The target is a DUF2188 domain-containing protein from Mycobacteriaceae, possibly one domain of it: MSRPDINAGAWYLRARPDGSWDVCEPTTGEAYARVTGDPETGELRVSGDPIAGEAGAEAVRRFLRQFVP

The starting binder is a 125-residue nanobody, numbered sequentially rather than by an antibody scheme: QVQLVESGGGSVQAGGSLRLSCAASGQTSSITVMGWFRQAPGKEREGVAALIAGSGVAYYADSVKGRFTVSLDNAKNTVYLQMNSLKPEDTALYYCAARDLRSLNVDGKGGKTYWGQGTQVTVSA

Backbone model:
Amino acid sequence: MSRPDINAGAWYLRARPDGSWDVCEPTTGEAYARVTGDPETGELRVSGDPIAGEAGAEAVRRFLRQFVP
Amino acid sequence: QVQLVESGGGSVQAGGSLRLSCAASGQTSSITVMGWFRQAPGKEREGVAALIAGSGVAYYADSVKGRFTVSLDNAKNTVYLQMNSLKPEDTALYYCAARDLRSLNVDGKGGKTYWGQGTQVTVSA
């Protein structure tokens, strides 16, 4: 099974080997934040730029909600 | 083609625990999300728990938070649902589901969902 990148429009979430995502500006590819899940609780933690980080966390939540309508 | 086989259902008294397993086989490399749904008699099917492969990111329905834990053994292509502190309200047919997302967009367009046949969980008072 594969870890997905997530295209969130204004941001591109690039999957990392450790299971987190870099929240990247889609034109430059520059990472501004990181989203990490707690494997025991499923809770999301963000680091880096707080605006990019929260947008990244919301994109991850929306990605999962499409699976669980 | 992906096949999903659930196991681990059964009957238990309230307060007990069960662990469900779902083994995926076939073209599993494109599967990005796996999880569990349930349907009780006379009710609509509802999402219980799901996770993004290899990420540790999980969703839980409010009714099961703190009691259920979803996990994935990627080497075995198997998703688990650990169900603790079971209540009679948890009685349902539990389905494994897997999503083949060809599109990486948040809207999920182009993805295909595979379903198992279900495993019965019965919790008596």
């Amino acid at each position: 099974m594969s870890r997905p990148d997530i295209n969130a429009g204004a941001w591109y979430l690039r999957a990392r080997p450790d299971g987190s995502w870099d929240v990247c500006e889609p034109t430059t590819g520059e990472a501004y934040a990181r989203v990490t899940g707690d494997p025991e609780t499923g809770e999301l933690r963000v680091s880096g730029d707080p605006i990019a980080g929260e947008a990244g966390a919301e994109a991850v939540r929306r990605f999962l909600r499409q699976f669980v309508p | 083609q992906v096949q999903l086989v659930e196991s681990g259902g059964g009957s238990v008294q309230a307060g007990g625990s069960l662990r469900l397993s779902c083994a995926a086989s076939g073209q599993t490399s494109s599967i990005t999300v796996m999880g569990w749904f349930r349907q009780a008699p006379g009710k609509e099917r509802e999402g219980v728990a799901a996770l993004i492969a290899g990420s540790g990111v999980a969703y839980y329905a409010d009714s099961v938070k703190g009691r259920f834990t979803v996990s994935l053994d990627n080497a075995k292509n198997t998703v688990y649902l650990q169900m603790n502190s079971l209540k009679p309200e948890d009685t349902a047919l539990y389905y494994c589901a897997a999503r083949d997302l060809r599109s990486l967009n948040v809207d999920g367009k182009g993805g295909k969902t595979y379903w198992g046949q279900g495993t019965q969980v019965t919790v008596s008072a």

The site on the target spans the N-terminal loop from M1 to A8, strands carrying G19, W21 and L44, a loop around P39, and a helix bearing F63, L64, Q66 and F67. Every structure and outcome here is computed, so each statement about binding is a prediction, not a measurement. Each variant is made from the best design so far, the incumbent, and compared with it. All edits are to the binder.

Problem. Is the target predicted to be bound less tightly after L51->R/S55->A?

Solution. No, about equally tightly, and the starting design remains the incumbent. In CDR2, L51 only grazes target L64, and arginine only grazes target P39. S55 rests against target G19 and W21, while alanine keeps just the W21 contact. Elsewhere, binder R99 gains a hydrogen bond to the backbone of target Q66, and binder L104 loses one to target N7. These small changes may cancel.

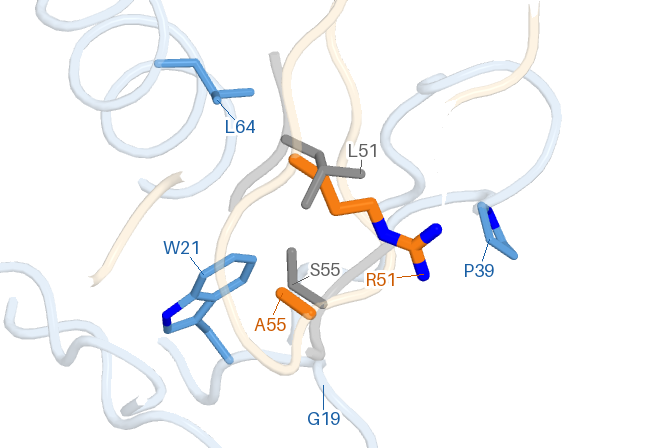
Close-up of L51->R/S55->A with target G19, W21, P39 and L64, showing old side chains in gray, new ones in orange and target residues in blue. The close-ups each come from a single predicted structure, whose polar contacts are dashed; the text goes by what most predictions agree on, which may be fewer bonds.

Problem. With G35->R/L51->D, is predicted binding tightened or loosened?

Solution. Loosened, by the look of it, and the pair is dropped. G35 in CDR1 and L51 in CDR2 lie at the fringe of target F67 and L64, respectively. The variant has no reliable pose, so its contacts cannot be read. Two new charges beside a hydrophobic helix face may be costly, but neither edit can be singled out.

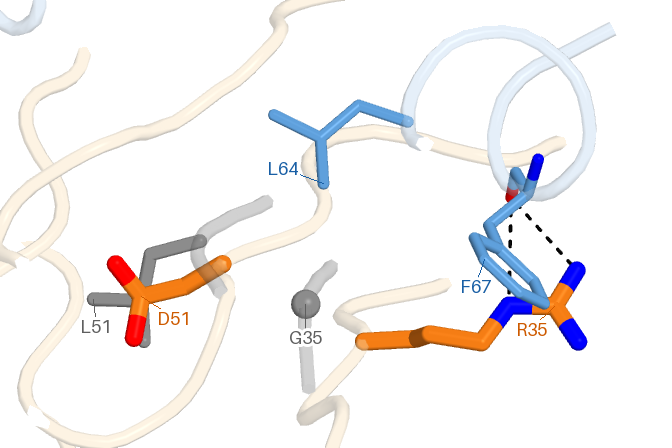
Close-up of G35->R/L51->D with target L64 and F67.

Problem. Can the G56->M variant out-bind the incumbent in the model?

Solution. Yes, it can, and it becomes the incumbent. G56 in CDR2 hardly reaches target D38, P39 and G42. Methionine lies against target G19, G37 and P39, and its backbone hydrogen-bonds to that of G19. Binder A58 also settles against target P39. A long, flexible, nonpolar side chain probably suits the shallow surface left by the target's glycines.

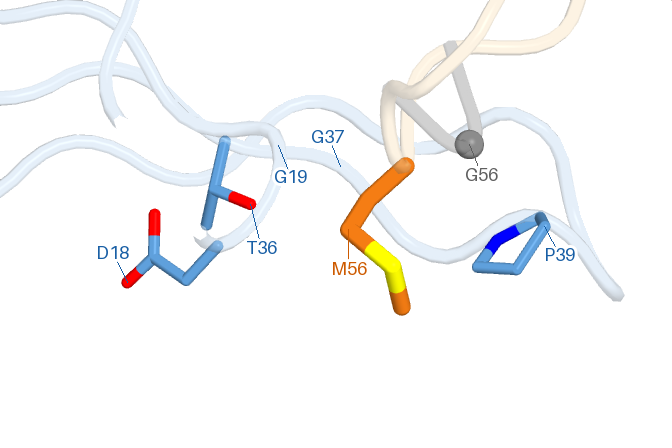
Close-up of G56->M with target D18, G19, T36, G37 and P39.

Problem. Determine whether the V33->H variant retains, exceeds or falls short of the incumbent's predicted binding.

Solution. It exceeds it by a wide margin, and H33 is carried forward with M56. In the incumbent, V33 in CDR1 leans on target F67. Histidine contacts target F63, L64 and F67 and hydrogen-bonds to the backbone of F63. The likely advantage is a ring that can both nestle among aromatic side chains and offer a polar partner to the helix backbone.

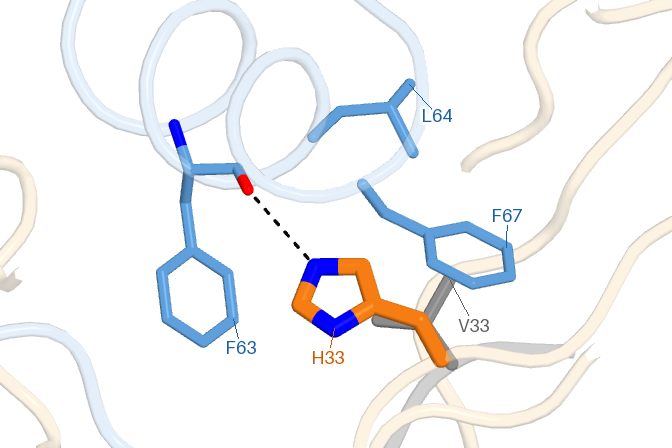
Close-up of V33->H with target F63, L64 and F67.

Problem. Is the target expected to be bound less tightly after L104->T?

Solution. Yes, less tightly, so L104 stays. This CDR3 leucine covers target P4 and D5. Threonine keeps the backbone hydrogen bond to target N7 but gives up that packing, and binder N105 loses its own bond to N7. The shorter side chain seems unable to reach across this part of the N-terminal loop.

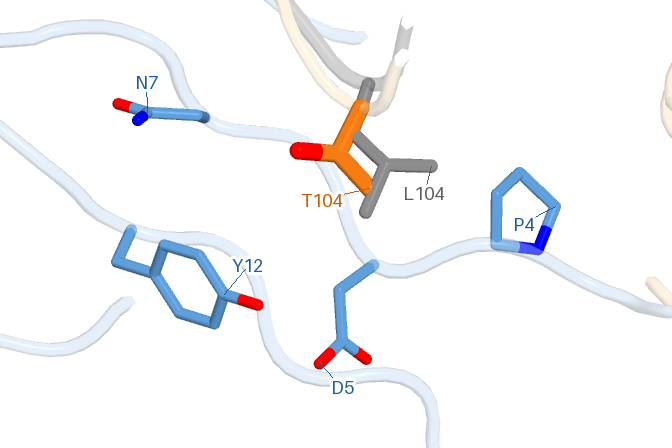
Close-up of L104->T with target P4, D5, N7 and Y12.

Problem. With V106->T, is modeled binding tightened or loosened?

Solution. Loosened, it appears, and the incumbent stands. V106 in CDR3 sits between the target's N-terminal loop and helix, touching I6, A8, A59, R62 and F63, while its backbone hydrogen-bonds to target N7 and Q66. Threonine holds no lasting contact, and the salt bridge from binder D107 to target R62 disappears. The two side chains have nearly the same shape, which suggests that a hydroxyl is unwelcome in this largely nonpolar pocket.

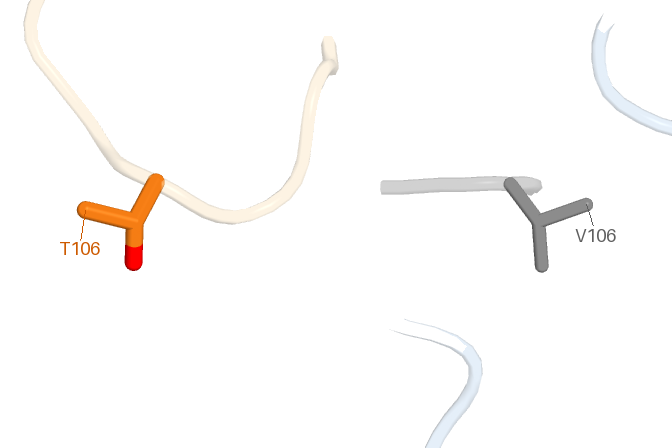
Close-up of V106->T, with the old binder laid onto the new pose.

Problem. Is the H33->V/A50->L variant predicted to out-bind the incumbent?

Solution. No, it falls far short and is discarded. Valine at 33 still touches target F63, L64 and F67 but cannot make histidine's hydrogen bond to the F63 backbone. A50 in CDR2 contacts target F67 and V68, whereas leucine keeps only F67, and binder F37 also loses target V68. Undoing the earlier gain at 33 could explain much of the drop, so the effect of L50 remains uncertain.

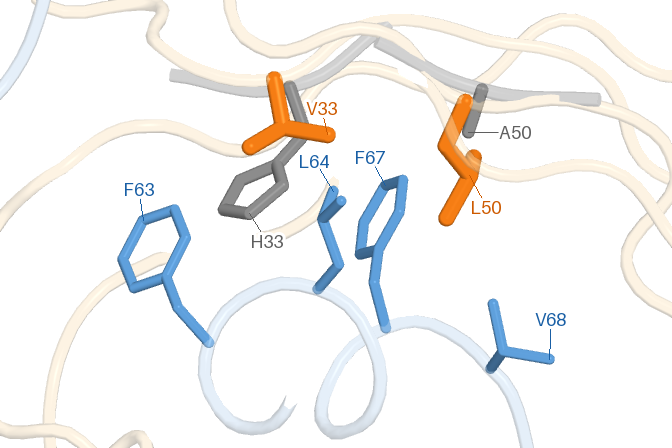
Close-up of H33->V/A50->L with target F63, L64, F67 and V68.

Problem. Determine whether the T113->I variant retains, exceeds or falls short of the incumbent's computed binding.

Solution. It falls short, and T113 is kept. This CDR3 threonine only brushes target F67, and isoleucine makes fuller contact with it. However, binder I52 moves from target P4 to R3, binder M56 loses its packing on target G19, and hydrogen bonds to the N-terminal loop rearrange. The local gain may be outweighed by a shift in how the whole binder sits.

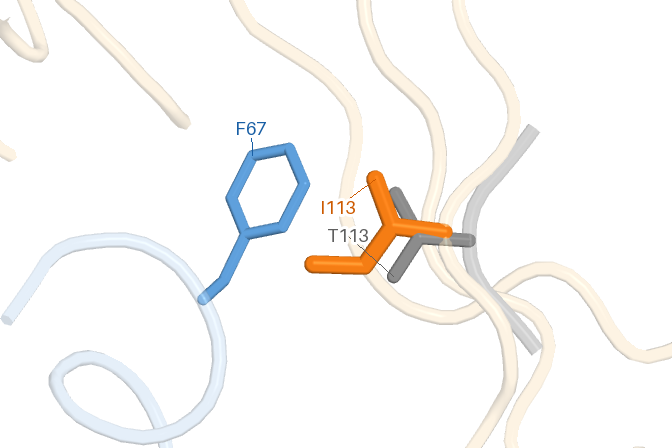
Close-up of T113->I with target F67.

Problem. Does the model have the target bound less tightly after S55->Q/V106->Y?

Solution. Yes, much less tightly, and neither edit is kept. Glutamine at 55 leaves target G19 and W21 and only skims P39. Tyrosine at 106 retains target F63 and the backbone bond to Q66, but loses valine's contacts with target I6, N7, A8, A59 and R62. Both side chains may be too large for their places, though the pairing hides how much each costs.

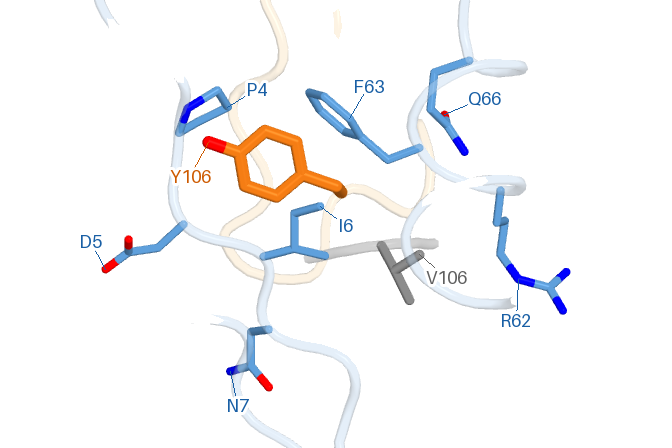
Close-up of V106->Y with target P4, D5, I6, N7, R62, F63 and Q66.

Problem. With S55->K, is predicted binding tightened or loosened?

Solution. Greatly loosened, by the look of it, so S55 stays. Like glutamine, lysine abandons target G19 and W21 for a glancing contact with P39. Binder M56 picks up target R3, W21 and G42, but binder S29 and I31 lose their hydrogen bonds to target S2. Since alanine was tolerated in a paired edit, position 55 probably needs smallness more than it needs a hydroxyl.

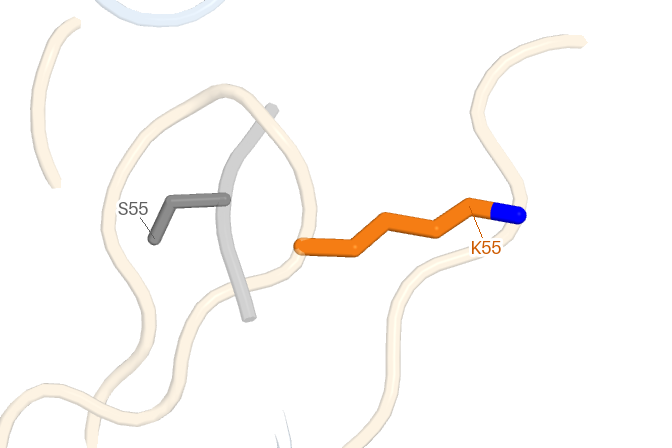
Close-up of S55->K, with the old binder laid onto the new pose.

Problem. Can the R99->L variant be expected to out-bind the incumbent?

Solution. No, it falls far short, and the incumbent is unchanged. R99 in CDR3 lies against target F67 and hydrogen-bonds to target Q66. With leucine, the model finds no dependable pose. Leucine offers a nonpolar surface but lacks arginine's reach and hydrogen-bonding tip, either of which may be needed at this end of the helix.

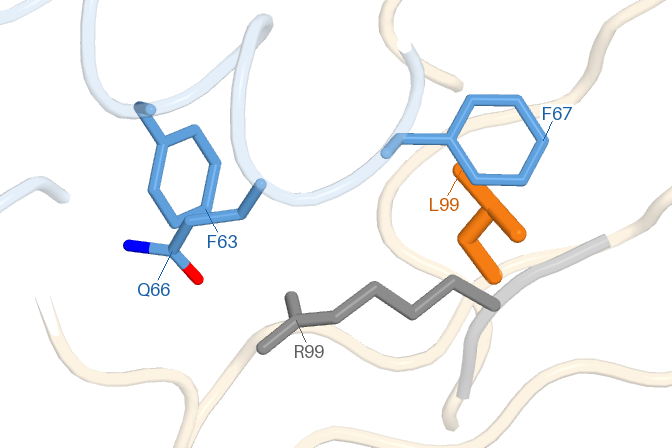
Close-up of R99->L with target F63, Q66 and F67, the variant laid onto the earlier design's pose.

Problem. Determine whether the A58->I variant retains, exceeds or falls short of the incumbent's modeled binding.

Solution. It falls well short and is set aside. A58 in CDR2 rests its methyl group on target P39. The isoleucine variant cannot be placed on the target with confidence, so there are no new contacts to compare. One plausible reading is that a bulky, branched side chain has no room against the proline.

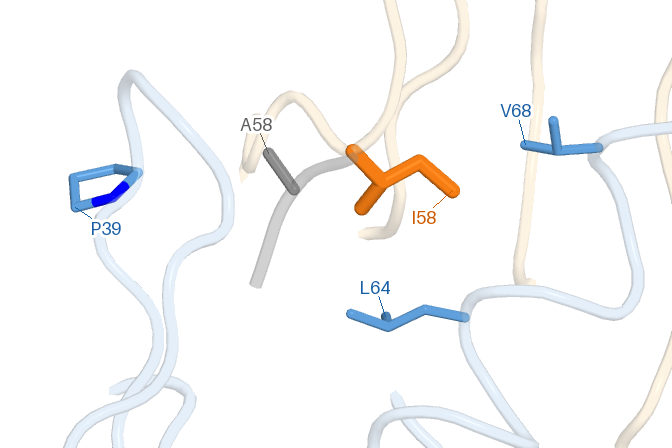
Close-up of A58->I with target P39, L64 and V68.

Problem. Is the target predicted to be bound less tightly after G54->L/L104->R?

Solution. Yes, less tightly, and the incumbent holds. G54 in CDR2 scarcely meets the target, while leucine contacts target M1, S2 and R3. Arginine at 104 preserves the packing on target P4 and D5 and the backbone bond to N7. Yet binder I31 loses its hydrogen bonds to target S2, and binder T32 moves from target P4 to F63. The N-terminal loop may be held less well, but the loss cannot be assigned to either edit.

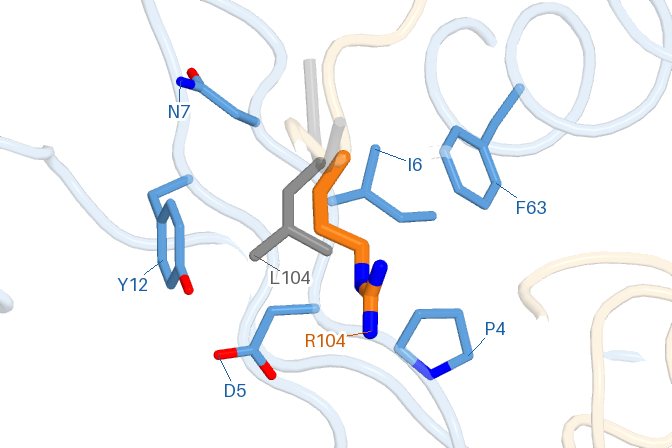
Close-up of L104->R with target P4, D5, I6, N7, Y12 and F63.

Problem. With R99->W, is computed binding tightened or loosened?

Solution. Sharply loosened, it seems, and R99 remains. Arginine's contacts with target Q66 and F67 give way to a complex with no trustworthy pose. Tryptophan could in principle stack on a phenylalanine, but it fares poorly here, as leucine does. Together, the two variants suggest that this position needs a long, flexible side chain with a polar end.

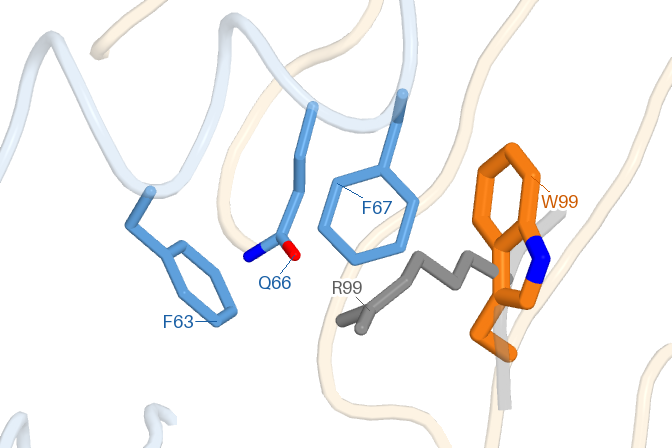
Close-up of R99->W with target F63, Q66 and F67.

Problem. Can the A53->T/G108->N variant out-bind the incumbent in the model?

Solution. Yes, it can, and both edits enter the new incumbent. A53 in CDR2 only skirts target M1 through P4. Threonine lies against target M1 and hydrogen-bonds to both the backbone and the side chain of target S2. In CDR3, position 108 has only a marginal contact with target Q66, whether glycine or asparagine. The contacts point toward T53, but this pair alone cannot divide the credit.

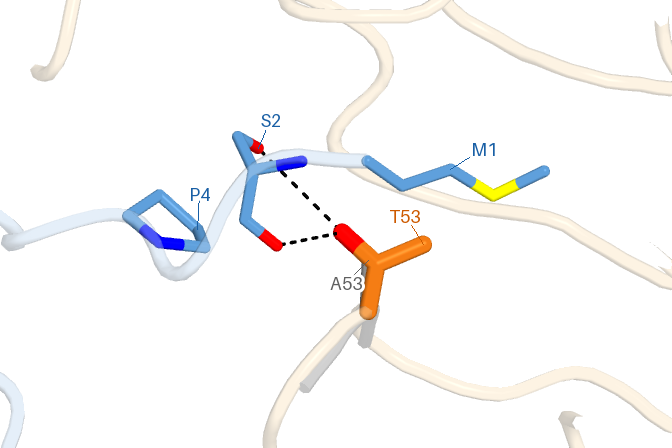
Close-up of A53->T with target M1, S2 and P4.

Problem. Determine whether the T53->N variant retains, exceeds or falls short of the incumbent's predicted binding.

Solution. It falls short, so T53 is kept. Asparagine still touches target M1 but makes neither of threonine's hydrogen bonds to target S2. Polarity alone appears insufficient. Threonine's hydroxyl sits close to its own backbone, whereas the amide extends farther and probably misses its partners.

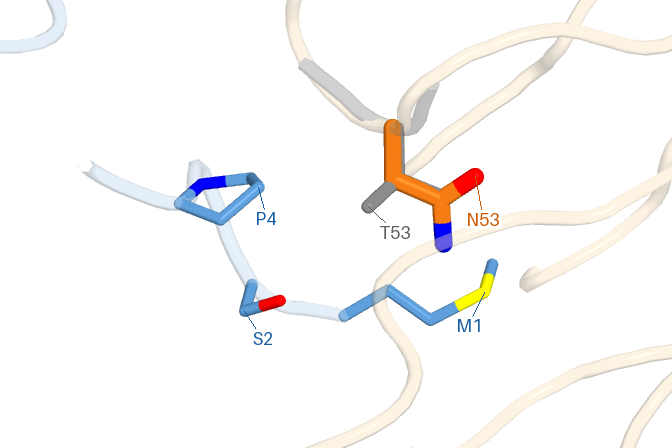
Close-up of T53->N with target M1, S2 and P4.

Problem. Is the target expected to be bound less tightly after T53->Y?

Solution. Yes, far less tightly, and the incumbent stays. Tyrosine also keeps target M1 and loses the bonds to target S2, and now binder S29 and I31 lose their bonds to S2 as well. Its hydroxyl sits at the far end of a large ring, which likely pushes the target's N-terminus away from CDR1.

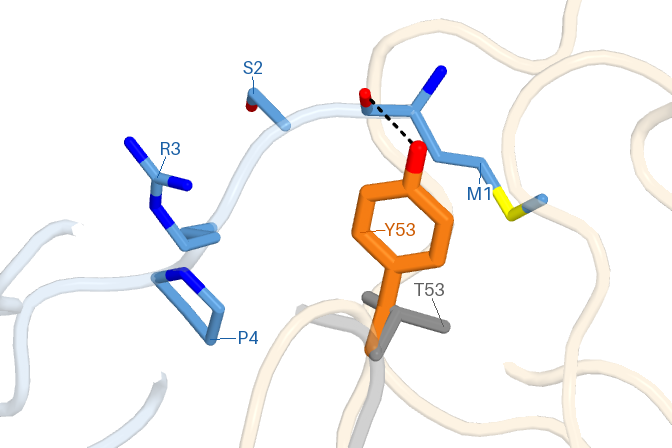
Close-up of T53->Y with target M1, S2, R3 and P4.

The best design overall carries V33->H/A53->T/G56->M/G108->N and is predicted to bind far better than the start, with a confidently modeled interface.

Its sequence is: QVQLVESGGGSVQAGGSLRLSCAASGQTSSITHMGWFRQAPGKEREGVAALITGSMVAYYADSVKGRFTVSLDNAKNTVYLQMNSLKPEDTALYYCAARDLRSLNVDNKGGKTYWGQGTQVTVSA

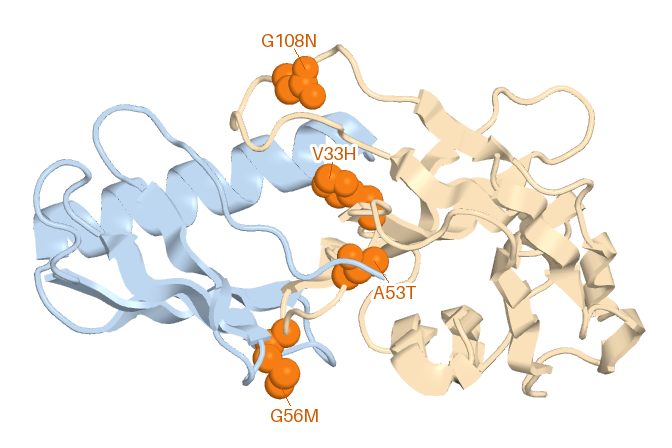
The whole final complex, with the target in pale blue, the binder in pale orange and the side chains that differ from the start as orange spheres.

The predictions favor a binder that holds the target's helix, N-terminal loop and strand surface together. On the helix, they favor histidine at binder position 33, combining ring packing with a hydrogen bond to the target F63 backbone, and arginine at 99 to engage target Q66 and F67. A compact, nonpolar valine at 106 fills the space between helix and loop, beside the salt bridge from binder D107 to target R62.

Along the N-terminal loop, they favor threonine at binder position 53, whose short hydroxyl-bearing side chain joins the backbones of binder S29 and I31 in holding target S2, and leucine at 104 over target P4 and D5. Around target G19, W21 and P39, they favor a flexible methionine at binder position 56, with small residues at 55 and 58. Binder N108 is carried along without separate evidence of benefit.

The predictions disfavor long or bulky side chains at binder positions 53, 55 and 58, a polar group at 106, a shortened side chain at 104, and hydrophobic replacements for R99. They also caution against extra packing, as at 113, that comes at the expense of contacts elsewhere.